# Side-chain edits to a minibinder against a hemerythrin-like protein

The starting design was a helical minibinder of 77 residues that rested its second and third helices against a largely helical surface of the target, a hemerythrin-like domain-containing protein from Gammaproteobacteria. All structures and outcomes described here were computed, and none was measured.

Target sequence: MLDNTKLTEVIAQCHQELDELFLLHQEAILLEKFDAATQLLSCFKELHEFHRGFEEKQLIPKFDGLVNQRRWPATLYKNEHIKIQELLEKTEKNLLSLSKSQLSNQDLRREIIVLLDEEKTFKGLCEHHQEREERGILPELDEQTDEKWRIKIVKPFLKEWNCCMKRTTEIVNGIDFP

Starting design: SDDEILAEKRDFFYAKLEEFVAEGKTEEAKAEFLEALNAFYEDNVLNPGSSYSDRFILDAANLYDEADDLLDEIDEQ

The two are predicted to dock like this:
């Protein structure tokens, strides 16, 4: 069961859900369902930006106040967020360009391979960033902060996260994945 | 080339890890290593030159984590 008193468990679960959503976006690309791929990427962006906002508004300020063991500085996490956002917006532009192309058959399939290869950089950096959070700031907060505070900030975050995930699931269920 | 740049940086960080051990694994030597490693991350992952490919950015991020993990392993010995 998910322990809502542990930021590491809560945020790691969100990271897993984001990873699955990005995979579904890529599956839609492989199926040449570019409207679906665009819709899923938009859902991913909304959830990613919401989770980033939680980290930057609630977690990082508290982290700056910690006395012990700070494996990586707050500026590294923030700067990774900036780079990830840049790459996410590049991913959006690349998908739009492909979806508006009049490519077909072999040419289209080869450009899909190019697009997915370019998305590997975004996905890889996200994985490095998520792993850094799960090894650093999240357990460091779990060990050094009051449990009541963690429950207080997690409850409204999860309420909105789950609401967004419900809408996203409805969108996913409406897509015909064979 | 991008591969040559990464190979040179890999050799550089492995040499700095050897220096860390040779200097007695002091907190000062560790701080010097981390300063160099974090500067590499800033210059190659977070603010890469426009001529660097997206693949280079990922490869640089992988090198950062490799070097950071090795520092931890060595420091625990």
């Amino acid at each position: 069961m998910l322990d809502n008193t542990k930021l590491t468990e809560v945020i790691a679960q969100c990271h897993q859900e984001l990873d699955e959503l990005f995979l579904l976006h890529q599956e839609a690309i492989l199926l040449e369902k570019f409207d679906a791929a665009t819709q899923l990427l938009s859902c991913f962006k909304e959830l990613h930006e919401f989770h980033r906002g939680f980290e930057e508004k609630q977690l990082i300020p508290k982290f700056d106040g910690l006395v012990n063991q700070r494996r990586w500085p707050a500026t590294l996490y923030k700067n990774e967020h900036i780079k990830i956002q840049e790459l996410l917006e590049k991913t959006e532009k690349n998908l739009l360009s492909l979806s508006k192309s009049q490519l077909s058959n072999q040419d289209l399939r080869r450009e899909i391979i190019v697009l997915l290869d370019e998305e590997k950089t975004f996905k890889g950096l996200c994985e490095h960033h998520q792993e850094r959070e799960e090894r650093g700031i999240l357990p460091e907060l779990d060990e050094q902060t009051d449990e009541k505070w963690r429950i207080k900030i997690v409850k409204p975050f999860l309420k909105e996260w789950n609401c967004c995930m419900k809408r996203t699931t409805e969108i996913v269920n409406g897509i015909d994945f064979p | 080339s991008d591969d040559e740049i990464l190979a040179e940086k890999r050799d550089f960080f492995y040499a700095k890890l050897e220096e860390f051990v040779a200097e007695g694994k002091t907190e000062e030597a560790k701080a010097e290593f981390l300063e160099a490693l974090n500067a590499f991350y800033e210059d190659n992952v977070l603010n890469p030159g426009s001529s660097y490919s997206d693949r280079f950015i990922l490869d640089a991020a992988n090198l950062y984590d490799e070097a950071d993990d090795l520092l931890d392993e060595i420091d625990e010995q």

On binder helix 2, Y41 lay against target L76 and E80 and hydrogen-bonded to the latter, while L46 met target N79 and E80. P48, in the following loop, touched target K83. Along binder helix 3, D54 paired with target K90, L58 covered target K120, T121 and G124, and A61, N62 and D65 gathered around target H128. Binder Y64 reached target W72 and R132, and the acidic D68, D69 and D72 faced target R71 and R135. Each trial edited the incumbent, the best design up to that point, and was judged against it.

## Trial 1: Y41F and Y64R

With Y41F in helix 2 and Y64R in helix 3, the design ranked worse. Phenylalanine still lay against target L76 and E80 but lacked the hydroxyl that had bonded to E80. Arginine gave up the tyrosine's contacts with target W72 and R132 and brought a positive charge close to R132. Either edit could have been responsible, and a new salt bridge from binder D72 to target R135 did not compensate.

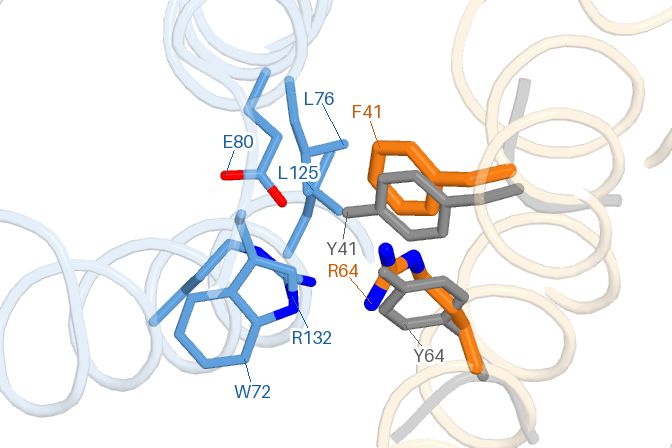
Y41F and Y64R near target W72, L76, E80 and R132, with old side chains in gray, new ones in orange and target residues in blue. Throughout, dashed lines are the polar contacts of just the one model drawn; only those that persist from model to model count as bonds in the text.

## Trial 2: L46I

L46I, in helix 2, reduced predicted binding. Isoleucine kept the contact with target N79 but lost E80, and binder L58 slipped away from target K120. Since the two side chains are isomers, the cost probably came from shape: isoleucine branches closer to the backbone than leucine does.

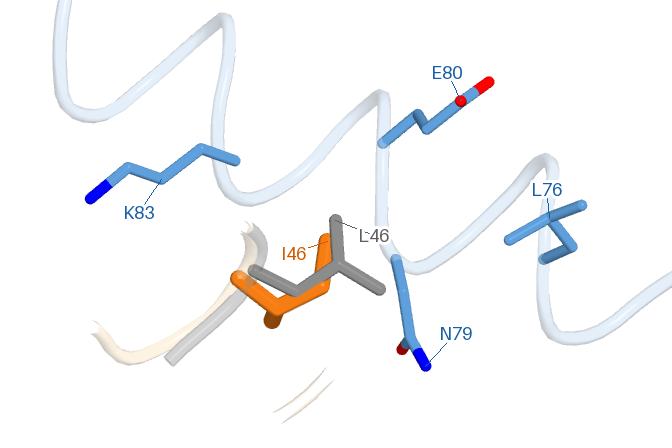
L46I beside target L76, N79, E80 and K83.

## Trial 3: D65H

The helix 3 edit D65H improved predicted binding, and the variant became the incumbent. Aspartate had hydrogen-bonded to target H128 and formed a salt bridge with R132, but it also sat near the negative E131. Histidine retained only the packing against H128, while binder Y64 gained a hydrogen bond to target R132 and binder D72 a salt bridge to target R135. A largely neutral ring plausibly relieved the repulsion while fitting well against the target's histidine.

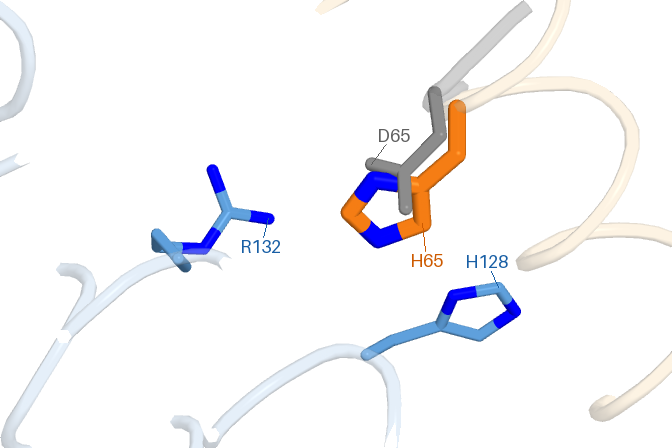
D65H with target H128 and R132.

## Trial 4: E42M

Predicted binding was essentially unchanged by E42M in helix 2, and the edit was not kept. Glutamate had only grazed target N79, whereas methionine settled against it. Binder L46 also reached target K83, and binder I57 reached target T121, but the added contacts brought no evident benefit.

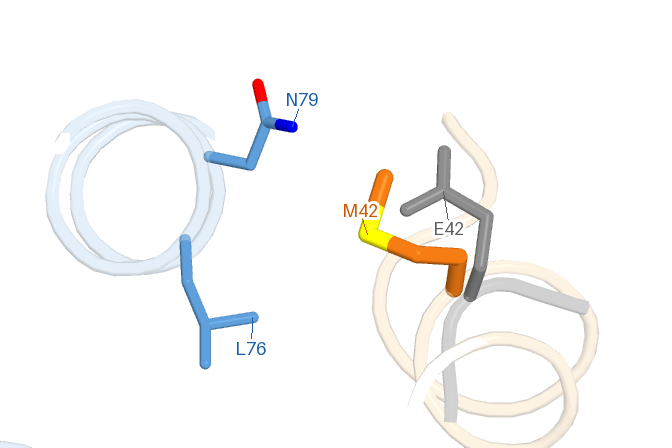
E42M near target L76 and N79.

## Trial 5: L46K

L46K ranked far worse. Leucine had rested against target N79 and E80, but the lysine variant could not be placed reliably on the target, so its contacts are unknown. Together with L46I, this suggested that the site favored leucine's particular nonpolar shape, even with an acidic target residue nearby.

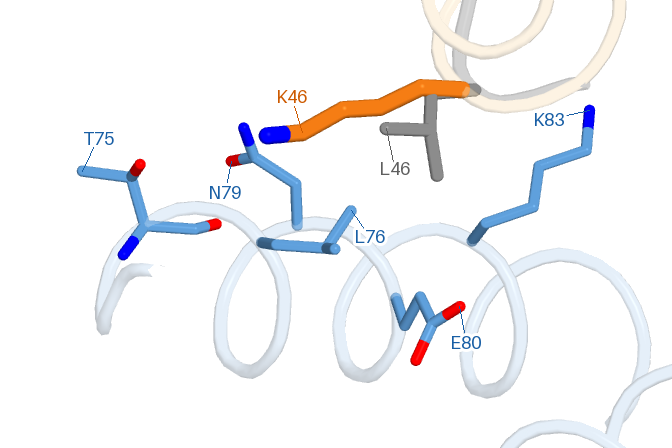
L46K laid onto the earlier design's pose, with target T75, L76, N79, E80 and K83.

## Trial 6: Y41W

The modelled interaction got weaker with Y41W. Tryptophan preserved a hydrogen bond to target E80 and reached L125, and binder A61 picked up contact with target H128. However, the larger ring no longer lay against target L76. Losing that nonpolar contact, or accommodating the extra bulk, may have outweighed the gains.

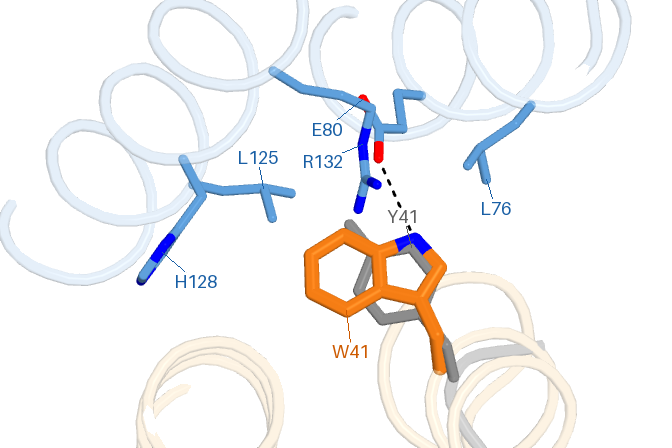
Y41W among target L76, E80, L125, H128 and R132.

## Trial 7: H65T

H65T ranked worse, so histidine stayed. Threonine both touched and hydrogen-bonded to target H128, while binder Y64 lost its hydrogen bond to target R132. Aspartate had also bonded to H128 and ranked below histidine, which suggested that the ring offered more than a hydrogen bond or charge removal alone could. Threonine's poorer fit within helices may have contributed.

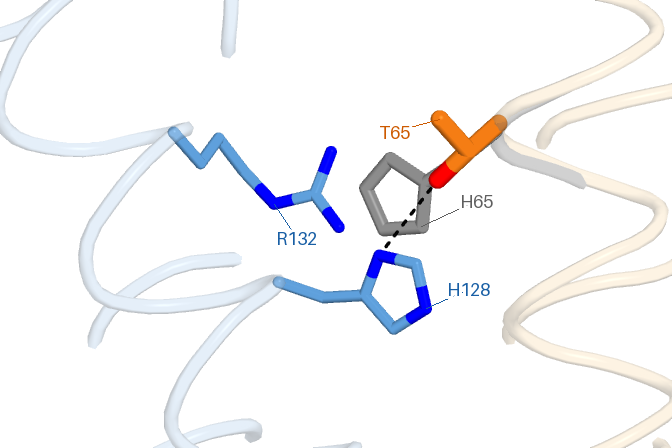
H65T beside target H128 and R132.

## Trial 8: N38Q and Y41M

Together, the helix 2 edits N38Q and Y41M made the modelled interaction stronger, and both passed into the incumbent. N38 had made no lasting contact, and glutamine only brushed target L76. Methionine kept the packing against L76 but gave up target E80. Elsewhere, binder I57 met target T121, binder A61 met target L125, and binder D68 hydrogen-bonded to target W72, although the bond from binder Y64 to target R132 disappeared.

A flexible nonpolar side chain at position 41 may have let helix 3 settle more closely, but neither edit was tested alone. The hydrogen bond to E80 was evidently dispensable in this setting.

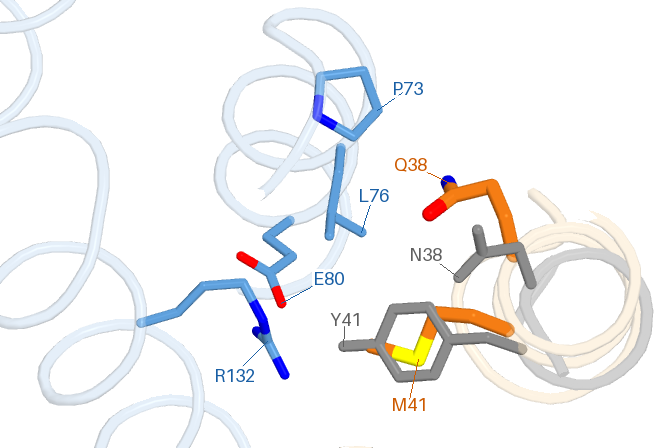
N38Q and Y41M with target P73, L76, E80 and R132.

## Trial 9: D11E

D11E, in helix 1, left predicted binding about the same and was not carried forward. Neither acid engaged the target consistently, so lengthening the side chain while keeping its charge presumably altered little at the interface.

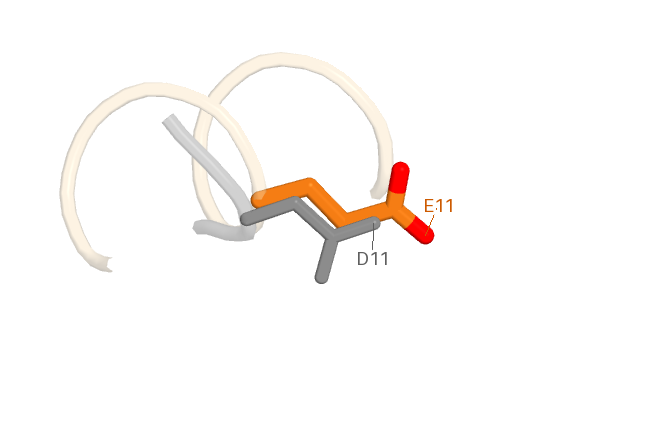
D11E, with no target residue close enough to be drawn.

## Trial 10: L34F and A61G

Combining L34F in helix 2 with A61G in helix 3 greatly reduced predicted binding. Phenylalanine leaned on target R71, which leucine had scarcely reached. Glycine made a backbone hydrogen bond to target H128 but lost alanine's contact with L125. Binder V45 and I57 also lost target L125, and binder L58 lost target G124, despite new contacts from binder Q38 to target P73 and binder Y64 to target R132.

Glycine removes a methyl group and tends to destabilize helices, making it a plausible cause of the loosened nonpolar patch. A contribution from L34F could not be excluded.

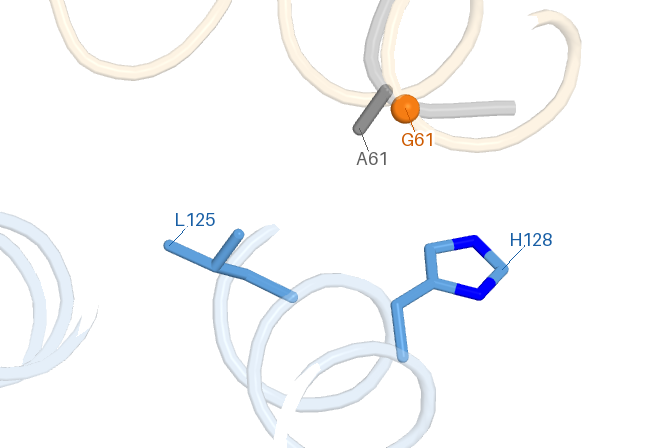
A61G beside target L125 and H128.

## Trial 11: A31R and D69K

The variant carrying A31R in helix 2 and D69K in helix 3 ranked about level with the incumbent, which was retained. Position 31 held no stable contact in either form. D69 had paired with target R135 while lying near the similarly charged E131, and lysine paired with E131 instead. With both charges within reach, the reversal may simply have exchanged one partner for another.

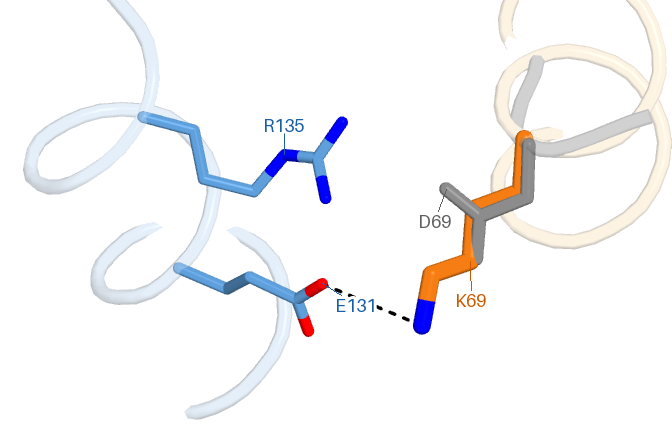
D69K with target E131 and R135.

## Trial 12: D59S

D59S made no appreciable difference to predicted binding and was set aside. Although position 59 lay on helix 3 next to L58, neither aspartate nor serine maintained contact with the target, which probably explains why its charge was expendable.

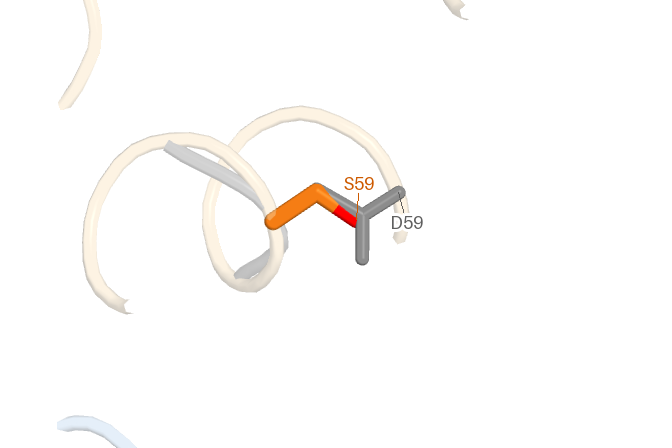
D59S, with no target residue near enough to show.

## Trial 13: A61S and D68E

The helix 3 pair A61S and D68E weakened the modelled interaction. Serine only skimmed target L125 and H128, where alanine had sat against L125. Glutamate kept the hydrogen bond and packing with target W72 but lost the salt bridge to R71. Binder M41 also left target L76, while binder Y64 regained its bond to target R132. A hydroxyl beside a nonpolar patch, an overlong acid, or both could account for the decline.

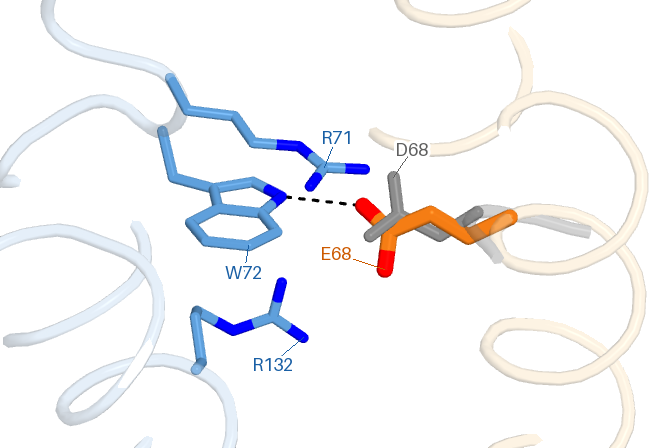
D68E near target R71, W72 and R132.

## Trial 14: L34I

With L34I, predicted binding was effectively unchanged, and leucine was kept. Its marginal contact with target R71 vanished in the isoleucine variant, suggesting that this contact had contributed little.

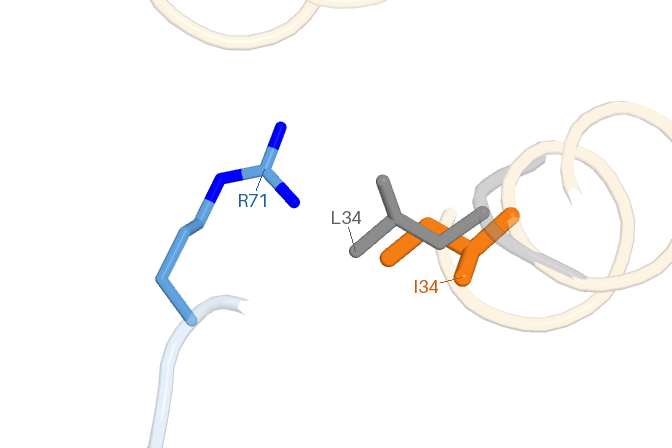
L34I with target R71.

## Trial 15: N47L

N47L, in the loop between helices 2 and 3, ranked about the same and was not adopted. Asparagine had lightly touched target K83, and leucine hydrogen-bonded to it through the backbone, while binder A61 lost contact with target L125. These shifts may have offset each other, or both may have been minor.

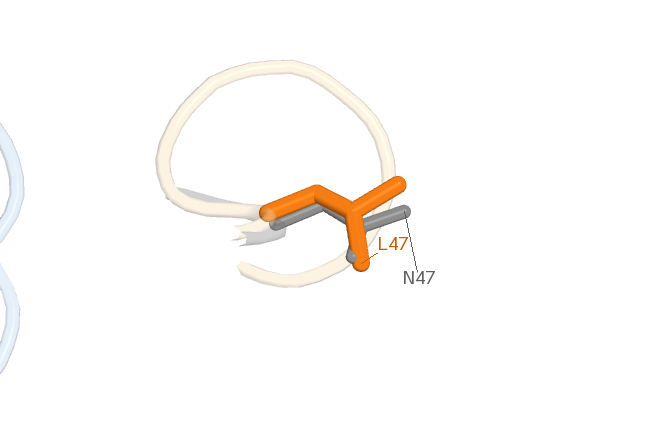
N47L, with no target residue within drawing distance.

## Trial 16: L58A

L58A, in helix 3, made the modelled interaction far weaker. Leucine had spanned target K120, T121 and G124, whereas alanine reached only T121. Binder M41 lost target L76, and binder V45 and I57 lost target L125. New contacts from binder Q38, E42 and Y64 to target P73, N79 and R132, respectively, did not make up for this. Because G124 has no side chain, it probably leaves a hollow in the target helix that leucine filled and alanine could not.

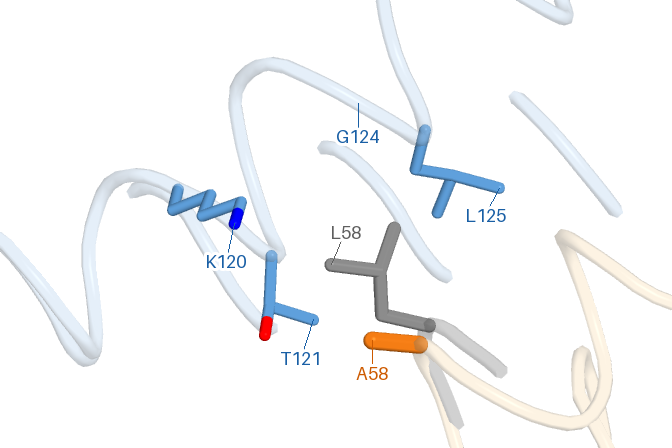
L58A against target K120, T121, G124 and L125.

## The design carrying N38Q, Y41M and D65H

The best design was the incumbent from trial 8, which combined D65H with N38Q and Y41M. It ranked far better than the starting design, and its interface was predicted with confidence.

Final design: SDDEILAEKRDFFYAKLEEFVAEGKTEEAKAEFLEALQAFMEDNVLNPGSSYSDRFILDAANLYHEADDLLDEIDEQ

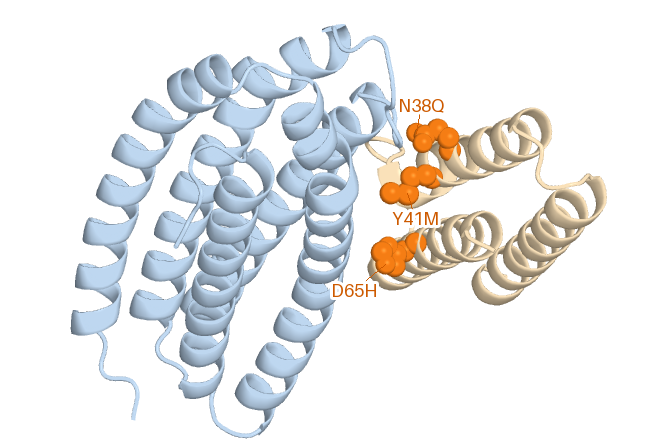
The final complex, with the target in pale blue, the binder in pale orange and the side chains changed by N38Q, Y41M and D65H as orange spheres.

## What the predictions favor against this target

The predictions favored a nonpolar center, with binder L58 across target K120, T121 and G124, and binder V45, I57 and A61 around target L125. Leucine was clearly preferred to alanine at 58. Alanine appeared preferable to glycine or serine at 61, although both were tried only alongside other edits. On helix 2, position 46 favored leucine against target N79, E80 and K83, and position 41 did best as methionine against target L76, in company with binder Q38. At 65, histidine suited target H128 better than aspartate or threonine.

Around this center, binder D54 paired with target K90, N62 bonded to target H128, Y64 lay against target R132, and D68, D69 and D72 complemented target R71 and R135. None of these was edited alone, so their individual worth remains uncertain, and edits at binder positions 11, 31, 42, 47, 59 and 69 changed little.

The predictions argued against shrinking L58, placing lysine or isoleucine at 46, or enlarging 41 to tryptophan and, less certainly, against arginine at 64 or a longer acid at 68. Overall, they favored close-fitting side chains around target L76, G124, L125 and H128 over extra contacts at the rim.